# Questions at the interface of a RusA-like resolvase binder

The target is a RusA-like resolvase from unclassified Caudoviricetes, and the binder is a 78-residue miniprotein.

Target sequence: MPAKKPTKKAAVKEYAVVRARYAGIHAGALAIQAIEGPYEILEDHLLDRDAARELARDLEAQLNPTRDRAAGVHVFYTNRPDQYRPAPLRDVAYEIRATFVHREEPIVVRLDGVRRSPSAKKDFKDYVKRVRANDSRTARIRGGLWEAELVRRDFYKGKPAGHEVVMRLEDLAK

Starting binder, the first parent: STEKIIRIIIKALKDNFPKLLDSDKETDFKYEENDDNTIDAKLKMYDKDGNEVEIDLFIDLDDKKVLVSSKGLNLTQQ

Structure prediction before any mutation:
């Protein structure tokens, strides 16, 4: 029997049409359109840029017939639709919460792309080492590290579903 | 040039979202020019608490629009 090729999803150029908001600003001649999660995809799996552009124009005209720039619905297209698709049913995110002697509120460091506990723990240990080694003027004004927590946040259908402290400063050897 | 376009966008974001973005910190960025008159860019900006925020830009030079997205900031406030 010939060996089966591994199934591999090749990078396919595809587009999605998304709801956006006019941010109220321009950068030179460019109108800035902003989008926030949860993302609203109006049409997905388009393979042609010009089709996506035309559809976005048509949908914007339908949804904002008065062309109200500030309050009206804006529609645009993206060439990275996977960034705007709904959150997975279950997801996790890790962050570091660090409290310093002379700062009342913790600093939150988000560990983007880290989804596994061993990687998050490594980043936490590395963060603590960097902060303790920092002897800049800003670090001296801020004070030493008083408390630090590695927090796993759980999400269900894109919404917060609890959290857990998975490591603390005292769990490190000093 | 593409770098000039991106720097104009960076300045516009800093000027118009001073409650969300630290305008005093230098913004590192990288970009890719596509063959269809569009540009993809990623910005490393900072919020006012000092946290790094990644901002994605999709620039369409034909439509003269920039789609701006970030998981860490809400840039749709009016």
């Amino acid at each position: 029997m010939p060996a089966k090729k591994p199934t591999k999803k090749a990078a396919v150029k595809e587009y999605a049409v998304v709801r956006a908001r006019y941010a109220g600003i321009h950068a030179g001649a460019l109108a800035i359109q902003a989008i926030e999660g949860p993302y609203e995809i109006l049409e997905d799996h388009l393979l042609d840029r010009d089709a996506a552009r035309e559809l976005a124009r048509d949908l914007e005209a339908q949804l904002n017939p008065t062309r109200d720039r500030a309050a009206g619905v804006h529609v645009f297209y993206t060439n990275r639709p996977d960034q705007y698709r709904p959150a997975p049913l279950r997801d996790v995110a890790y962050e570091i919460r660090a409290t310093f002697v002379h700062r009342e509120e913790p600093i939150v460091v988000r560990l983007d792309g880290v989804r596994r506990s061993p990687s998050a723990k490594k980043d936490f240990k590395d963060y603590v080492k960097r902060v303790r080694a920092n002897d800049s003027r800003t670090a001296r004004i801020r004070g030493g590290l008083w408390e630090a927590e590695l927090v796993r946040r759980d999400f269900y259908k894109g919404k917060p579903a609890g959290h857990e402290v998975v490591m603390r400063l005292e769990d490190l050897a000093k | 040039s593409t770098e000039k376009i991106i720097r104009i966008i960076i300045k516009a974001l800093k000027d118009n979202f001073p409650k969300l973005l630290d305008s005093d910190k230098e913004t590192d960025f990288k970009y890719e020019e596509n063959d269809d008159n569009t540009i993809d860019a990623k910005l490393k900006m900072y919020d006012k608490d000092g946290n790094e925020v990644e901002i994605d830009l999709f620039i369409d030079l034909d439509d003269k629009k920039v789609l701006v997205s970030s998981k860490g900031l809400n840039l749709t406030q009016q």

Every structure and every outcome described here is a model-based prediction, and none has been tested by experiment.

## The first helix and the acidic loop

What does arginine in place of Ala12, in the middle of the binder's first helix, do to the design?

It is disfavored by the calculation, and the parent stays as it was. Ala12 rests against the target's Ala27, a small nonpolar contact. With arginine there, the model finds no placement it can trust, so the new contacts are unknown. A likely reason is size and charge: a long, charged side chain replaces a very small nonpolar one.

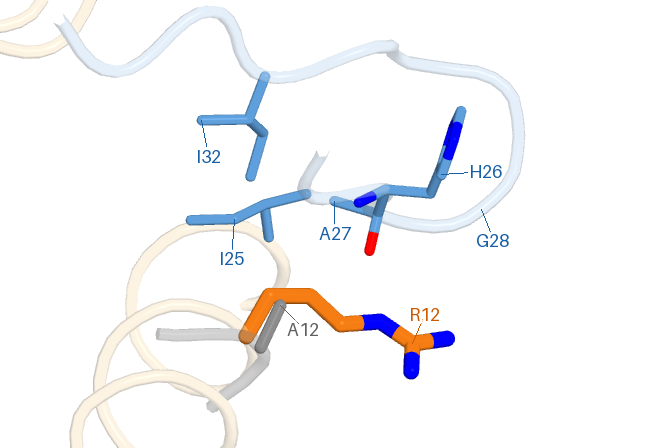
Arginine in place of Ala12, near the target's Ile25, Ala27 and Ile32; old side chain gray, new one orange, target residues blue. These views use one predicted model apiece and draw its polar contacts as dashes; the text follows the consensus of the predictions, so the two can differ.

Do three changes do better together: methionine in place of Ile5 and serine in place of Ile8, both on the first helix, with glutamate in place of Asp49 in a loop?

Predicted binding stays about level, so the parent is kept. Ile5 only grazes the target's Leu30, while Met5 rests on it more firmly. Position 8 stays at the margin, near the target's Ala27, and the weak approach of Asp49 to the target's Arg103 disappears. Elsewhere, the binder's Leu67 gains the target's Tyr84, but Thr76 loses its contact and hydrogen bond with the target's Glu36. These gains and losses may roughly cancel.

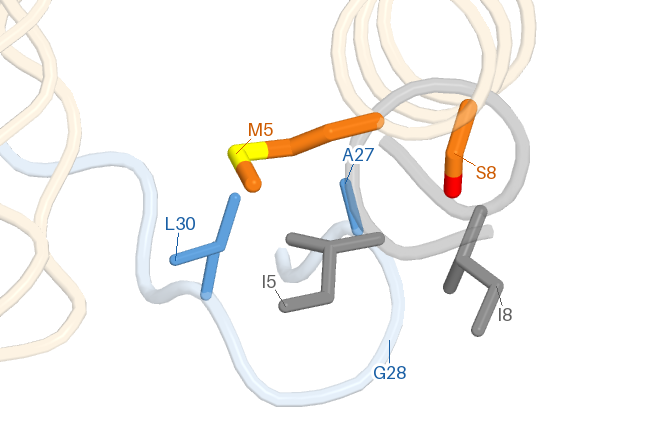
Serine in place of Ile8 and methionine in place of Ile5, with the target's Ala27, Gly28 and Leu30.

How does the parent respond to leucine in place of Ile5, combined with glutamate in place of Asp63 in the loop before the fourth strand?

This pair is predicted to diminish binding, and neither change is kept. In the parent, Asp63 forms salt bridges with the target's Arg53 and Arg57, and Ile5 lightly touches the target's Leu30. The variant has no dependable modelled pose. Since glutamate keeps the negative charge and leucine stays nonpolar, charge and polarity do not explain the result, and the two changes cannot be separated.

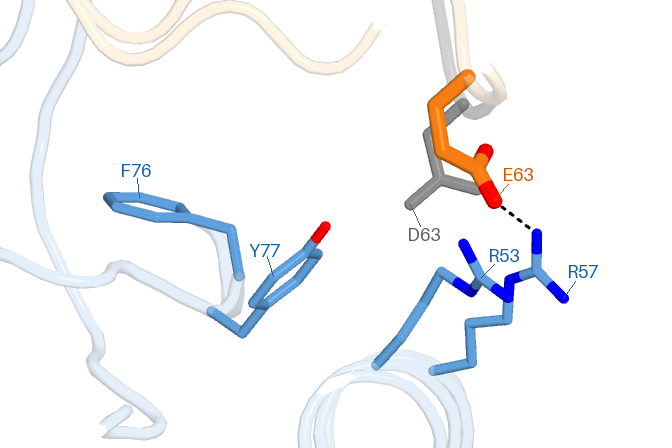
Glutamate in place of Asp63, with the target's Arg53, Arg57, Phe76 and Tyr77.

## Loop ends and the end of the helix

Is there something to gain from tyrosine in place of Lys71, in the loop after the fourth strand?

The calculation sees almost no difference, and the parent stands. Lys71 has no steady partner on the target, and Tyr71 finds only a glancing contact with the target's Arg85. The binder shifts a little, bringing its Leu67 against the target's Tyr84. An aromatic ring probably matters little where so little of the target is within reach.

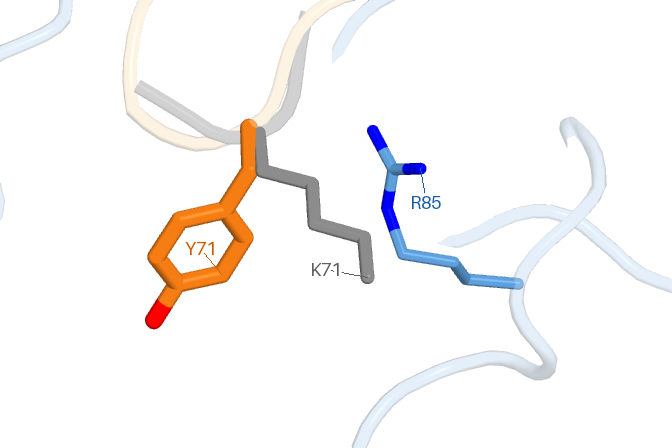
Tyrosine in place of Lys71, near the target's Arg85, with the old binder laid onto the new pose.

Would tyrosine in place of Asn16, near the end of the first helix, improve the grip?

Predicted binding is about the same, and Asn16 remains in the parent. Asn16 lies against the target's Ile25; Tyr16 keeps that contact and adds the target's Ala23, as a larger side chain can. The pose moves, however. The binder's Phe17 gains the target's Ala34, while Ser69 loses Tyr84 and Thr76 loses its hydrogen bond to Glu36, both on the target. The wider contact may simply pay for those losses.

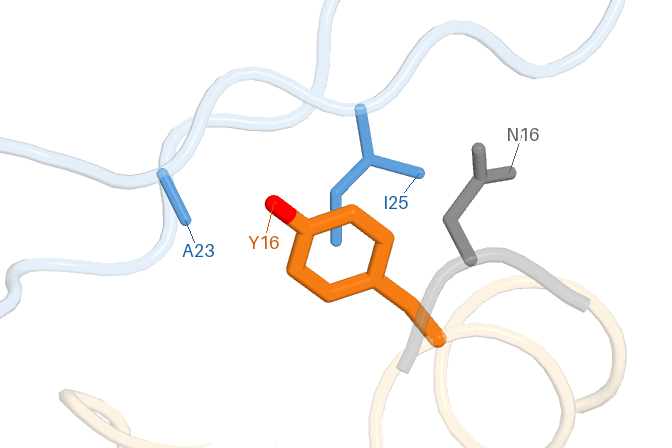
Tyrosine in place of Asn16, with the target's Ala23 and Ile25.

What if the acidic loop turns aromatic, with tryptophan in place of Asp62 and tyrosine in place of Asp63?

The pair is disfavored by the calculation and is not carried forward. In the parent, Asp62 forms a salt bridge with the target's Arg49, and Asp63 pairs with the target's Arg53 and Arg57. No reliable pose emerges for the variant. The probable cause is charge: two negative side chains facing three arginines are replaced by uncharged ones. Which of the two matters more is left open.

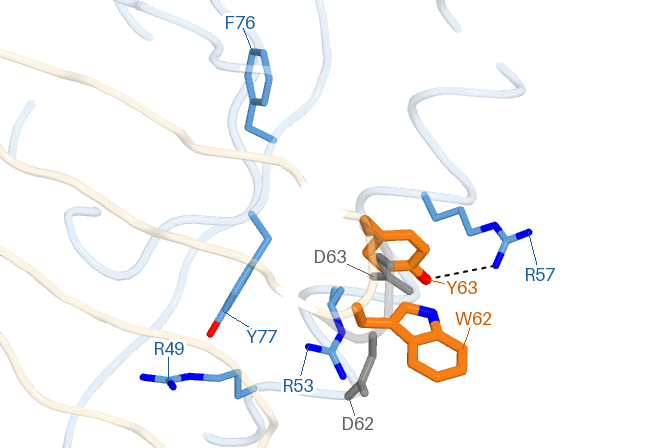
Tyrosine in place of Asp63 and tryptophan in place of Asp62, with the target's Arg49, Arg53 and Arg57.

## The helix end and the fourth strand

How do three changes act together: tyrosine in place of Phe17 just after the helix, asparagine in place of Leu67 on the fourth strand, and glutamate in place of Lys71 in the loop beyond?

Together they are predicted to boost binding, and all three enter the parent. Tyr17 still rests on the target's Ile25, and position 71 still lacks a steady partner. The clearest difference is at position 67. Leu67 lies against the target's Gln33, Ile35 and Phe76, whereas Asn67 hydrogen-bonds to the target's Gln33 and Thr78. A polar side chain plausibly suits those polar neighbors, but the pose also shifts, and no single change can claim the gain.

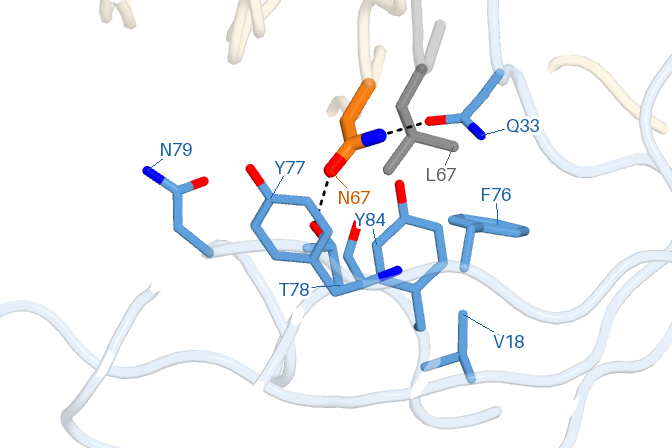
Asparagine in place of Leu67, with the target's Gln33, Phe76, Tyr77 and Thr78.

## The second and third strands

Can leucine in place of Phe58, on the third strand, do the work of the aromatic ring?

It is strongly disfavored by the calculation, so Phe58 stays. In the parent, Phe58 lies against the target's Tyr77 and Asn79. The leucine variant has no trustworthy pose, so its contacts cannot be read. Leucine is nonpolar too, which suggests that the size and aromatic character of phenylalanine matter beside Tyr77.

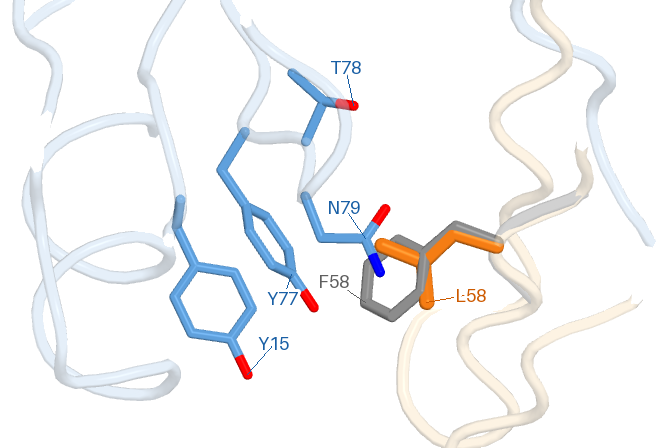
Leucine in place of Phe58, with the target's Tyr15, Tyr77, Thr78 and Asn79, the variant laid onto the earlier design's pose.

What follows from glutamine in place of Thr38, on the second strand?

A large drop in predicted binding follows, and the parent keeps its threonine. Thr38 sits against the target's Arg49. Once again the model cannot settle on a pose for the variant. Both side chains are polar and uncharged, so the difference may be size: glutamine is longer and could crowd this spot.

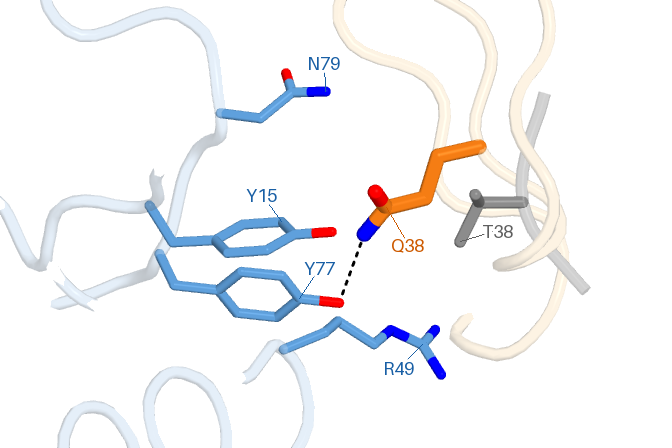
Glutamine in place of Thr38, with the target's Tyr15, Arg49, Tyr77 and Asn79.

Does asparagine in place of Asp40, also on the second strand, cost the design a useful charge?

The change is favored by the calculation, and Asn40 joins the parent. Asp40 forms a salt bridge with the target's Lys13 and a hydrogen bond with the target's Asn79. Asn40 gives up the first, keeps the second and rests on the target's Arg80. Meanwhile, two other binder acids take up the basic residues: Glu32 pairs with Arg80, and Asp35 with Lys13. This redistribution of charge probably explains the gain, despite some lost contacts from the binder's Ala12 and Tyr17.

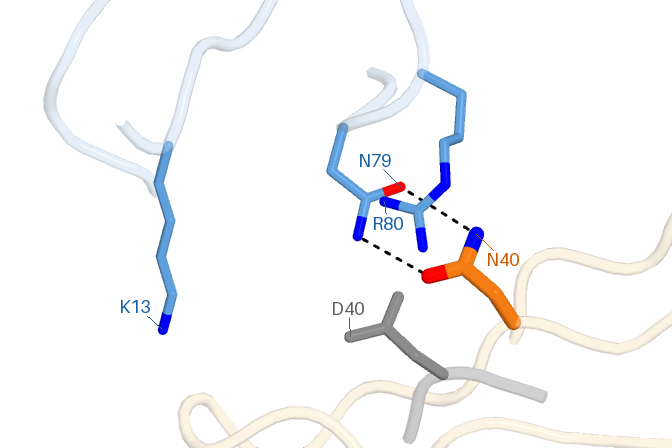
Asparagine in place of Asp40, with the target's Lys13, Asn79 and Arg80.

## The fourth strand and the residues around it

What do two small changes do, valine in place of Ile55 on the third strand and threonine in place of Ser69 on the fourth?

The pair is predicted to boost binding, and both changes are carried forward. Position 55 has no steady contact with the target before or after. Ser69 touches the target's Ile35, whereas Thr69 lies against the target's Gln83 and hydrogen-bonds to its Tyr84. The binder's Asp56 also gains a hydrogen bond to Gln83. Threonine's slightly larger, still polar side chain may suit these neighbors, though the pair was not separated.

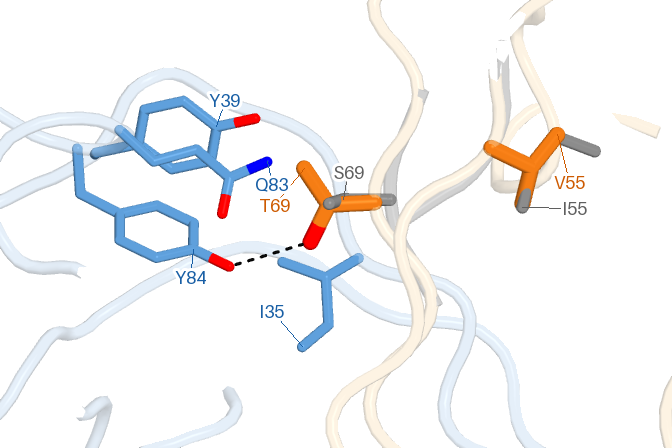
Threonine in place of Ser69 and valine in place of Ile55, with the target's Ile35, Gln83 and Tyr84, the old binder laid onto the new pose.

How does this newer parent take arginine in place of Ala12, joined by lysine in place of Glu33 on the first strand and lysine in place of Glu71 in the loop?

Predicted binding hardly moves, and the parent is unchanged. Here Arg12 does find a modelled place: it hydrogen-bonds to the backbone of the target's His26, Ala27 and Leu30 and rests on Ile32. Neither lysine makes a steady contact. Against that, the binder's Ile9 loses the target's Ile32, Lys64 loses Ala29 and Thr69 loses Gln83. The new polar contacts are probably offset by these losses.

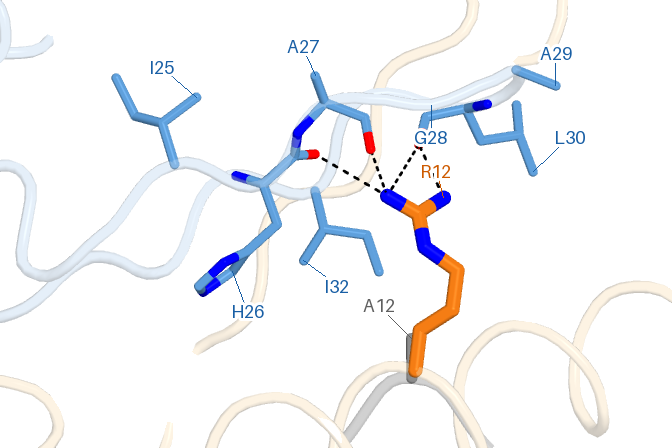
Arginine in place of Ala12, with the target's His26, Ala27, Leu30 and Ile32.

What becomes of the design with leucine in place of Asn67 on the fourth strand and leucine in place of Gln77 near the chain's end?

The two leucines are disfavored by the calculation, and the parent remains. Asn67 touches the target's Ile35 and Phe76 and hydrogen-bonds to its His74. Leu67 reaches more of the target, including Val18, Thr78 and Tyr84, but loses that hydrogen bond. Gln77 gives up only faint contacts. The binder's Thr69 also loses Gln83, and Thr76 its hydrogen bond to Glu36. Lost polar contacts may outweigh the added nonpolar ones.

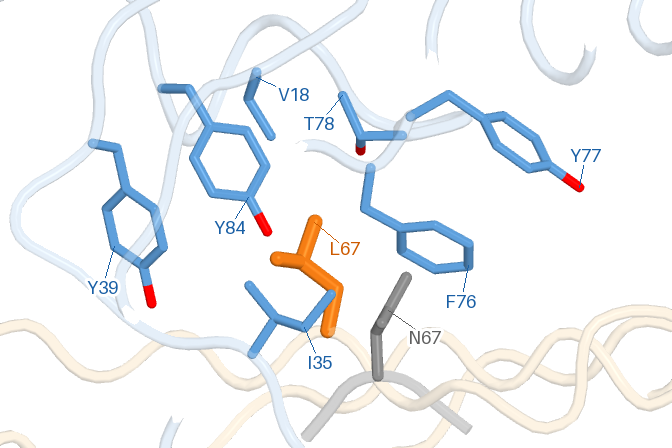
Leucine in place of Asn67, with the target's Val18, Ile35, Phe76, Thr78 and Tyr84.

## The third strand and its turns

Could valine in place of Phe58 succeed alongside arginine in place of Asn51, both on the third strand?

No: the pair is predicted to diminish binding by a large margin, and it is dropped. Val58 leaves the target's Tyr77 and Asn79 and settles on Arg80 instead. The binder's Glu32 and Asp35 lose their salt bridges with Arg80 and Lys13. Asn51 had only a faint contact with the target's Val108, and Arg51 has none. Valine's smaller, non-aromatic side chain is a likely part of the problem, but arginine's share is unknown.

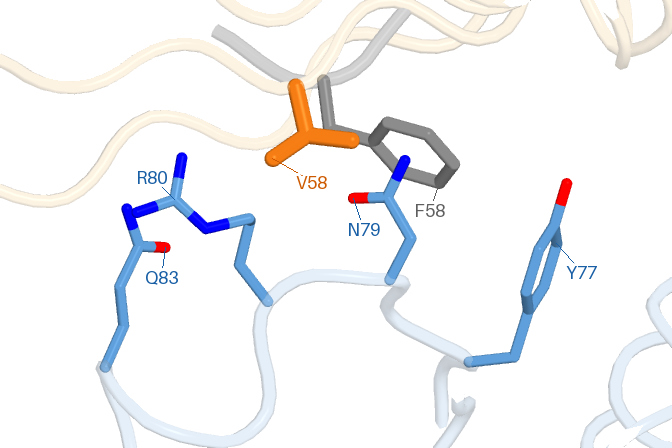
Valine in place of Phe58, with the target's Tyr77, Asn79, Arg80 and Gln83.

Are two glycines replaceable, with threonine in place of Gly50 on the third strand and glutamine in place of Gly72 in the loop after the fourth?

The calculation disfavors this pair heavily, and both glycines stay. Thr50 touches nothing on the target, while Gln72 gains the target's Tyr22 and Phe76. Yet the binder shifts: Ile9 loses Leu30, the backbone of Asp36 loses its hydrogen bond to Arg49, and Asp60 loses its salt bridge with Arg53. Adding bulk where glycine has no side chain may force that shift, though either position could be responsible.

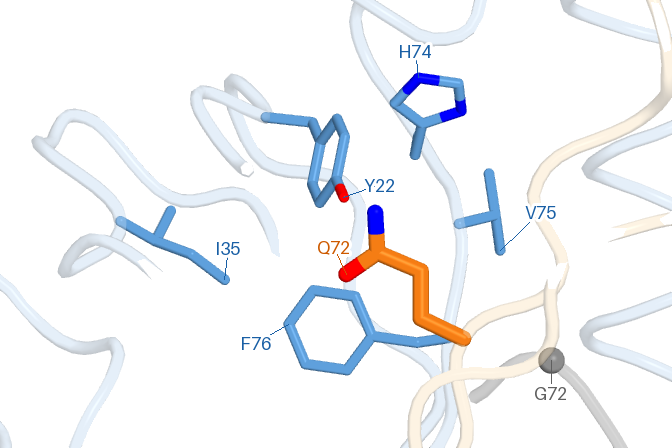
Glutamine in place of Gly72, with the target's Tyr22, His74 and Phe76, the old binder laid onto the new pose.

## The nonpolar positions and the fourth strand

What do methionine in place of Leu13 on the helix, phenylalanine in place of Asn51 on the third strand and threonine in place of Val66 on the fourth do as a set?

They are predicted to diminish binding, and none is kept. Thr66 preserves the backbone hydrogen bonds with the target's Ala31 and Gln33 and still touches Ile32. Positions 13 and 51 lose only slight contacts. The larger losses lie elsewhere, as the pose shifts: Ile9 leaves Leu30, Lys64 leaves Ala29, and Asp35 loses its salt bridge with Lys13. The contacts do not show which change is at fault.

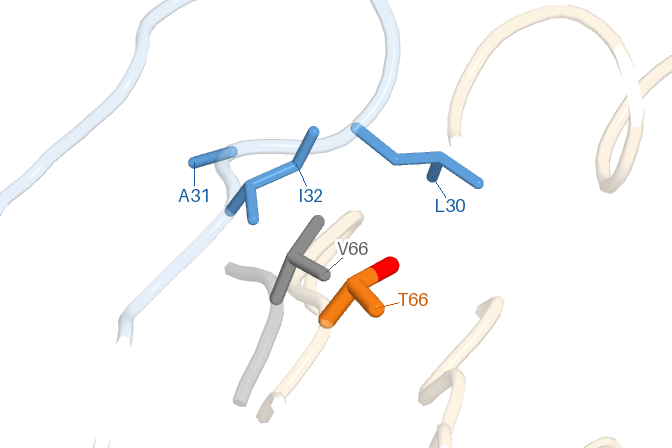
Threonine in place of Val66, with the target's Leu30, Ala31 and Ile32.

Does leucine in place of both Asn67 and Gln77 fare differently when isoleucine in place of Val55 comes with it?

This set, too, is disfavored by the calculation, and the parent holds. Position 55 still touches nothing on the target. Leu67 rests on the target's Gln33, Ile35 and Phe76 but, being nonpolar, cannot replace the side-chain hydrogen bond to His74. The binder's Tyr17 and Phe58 gain contacts, while Thr69 loses Gln83 and Thr76 loses Tyr22. Losing polarity at position 67 is a plausible cause, not an isolated one.

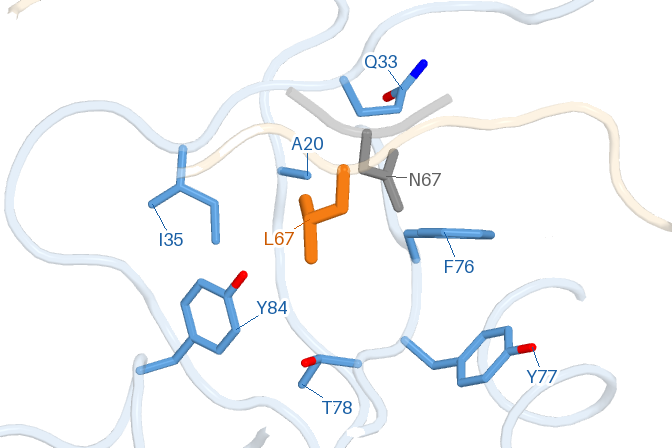
Leucine in place of Asn67, with the target's Gln33, Ile35, Phe76 and Tyr84.

How much depends on methionine in place of Leu13 on the helix and lysine in place of Glu71 in the loop?

Very little, it seems: predicted binding is about the same, and the parent stays. Leu13 only brushes the target's Ile25 and Ile32, and Met13 still brushes Ile25. Glu71 has a faint contact with the target's Arg110, which Lys71 lacks. The binder's Thr69 loses Gln83. With contacts this slight, there is probably little to gain or lose.

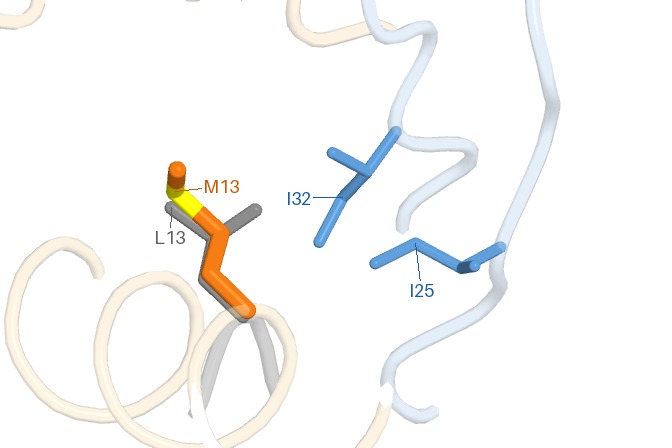
Methionine in place of Leu13, with the target's Ile25 and Ile32.

## The whole interface

Which design leads at the end? It is the parent carrying Tyr17, Asn40, Val55, Asn67, Thr69 and Glu71, with predicted binding far better than the starting design's.

Final binder sequence: STEKIIRIIIKALKDNYPKLLDSDKETDFKYEENDDNTINAKLKMYDKDGNEVEVDLFIDLDDKKVNVTSEGLNLTQQ

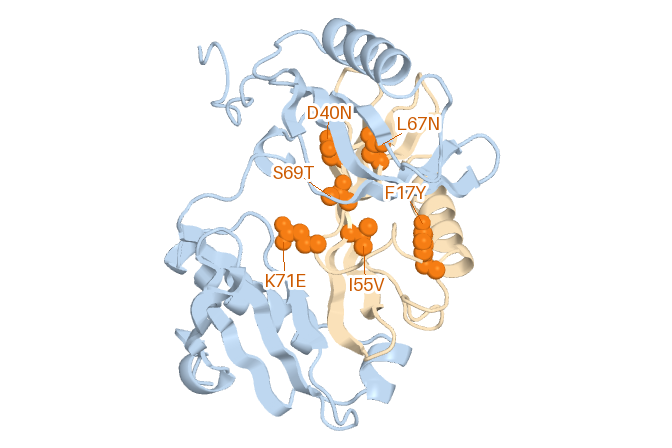
The whole final complex, target pale blue and binder pale orange, with the side chains that differ from the start shown as orange spheres.

What does this target want from a binder? The predictions favor acids facing its basic residues: the binder's Asp60, Asp62 and Asp63 near Arg49, Arg53 and Arg57, and Glu32 and Asp35 near Arg80 and Lys13. Removing the charges at 62 and 63 together is disfavored, and even glutamate at 63 did poorly, though alongside another change. More acid is not always better, since neutral asparagine is favored at position 40.

Position 58 calls for phenylalanine against the target's Tyr77; leucine alone fails badly in the calculation, and valine does so in a pair. Threonine suits position 38, where the longer glutamine is strongly disfavored.

On the fourth strand, Lys64, Val66 and Val68 make backbone hydrogen bonds along the target's Ala31, Gln33 and Ile35. Between them, Asn67 appears better than leucine and Thr69 better than serine, though always in combined changes. On the helix, Ile9 offers a nonpolar surface to the target's Leu30 and Ile32. Arginine at position 12 is disfavored in the first parent, yet tolerated later with other changes.

Positions 13, 16 and 71 look forgiving. The pair of changes at Gly50 and Gly72 is best avoided.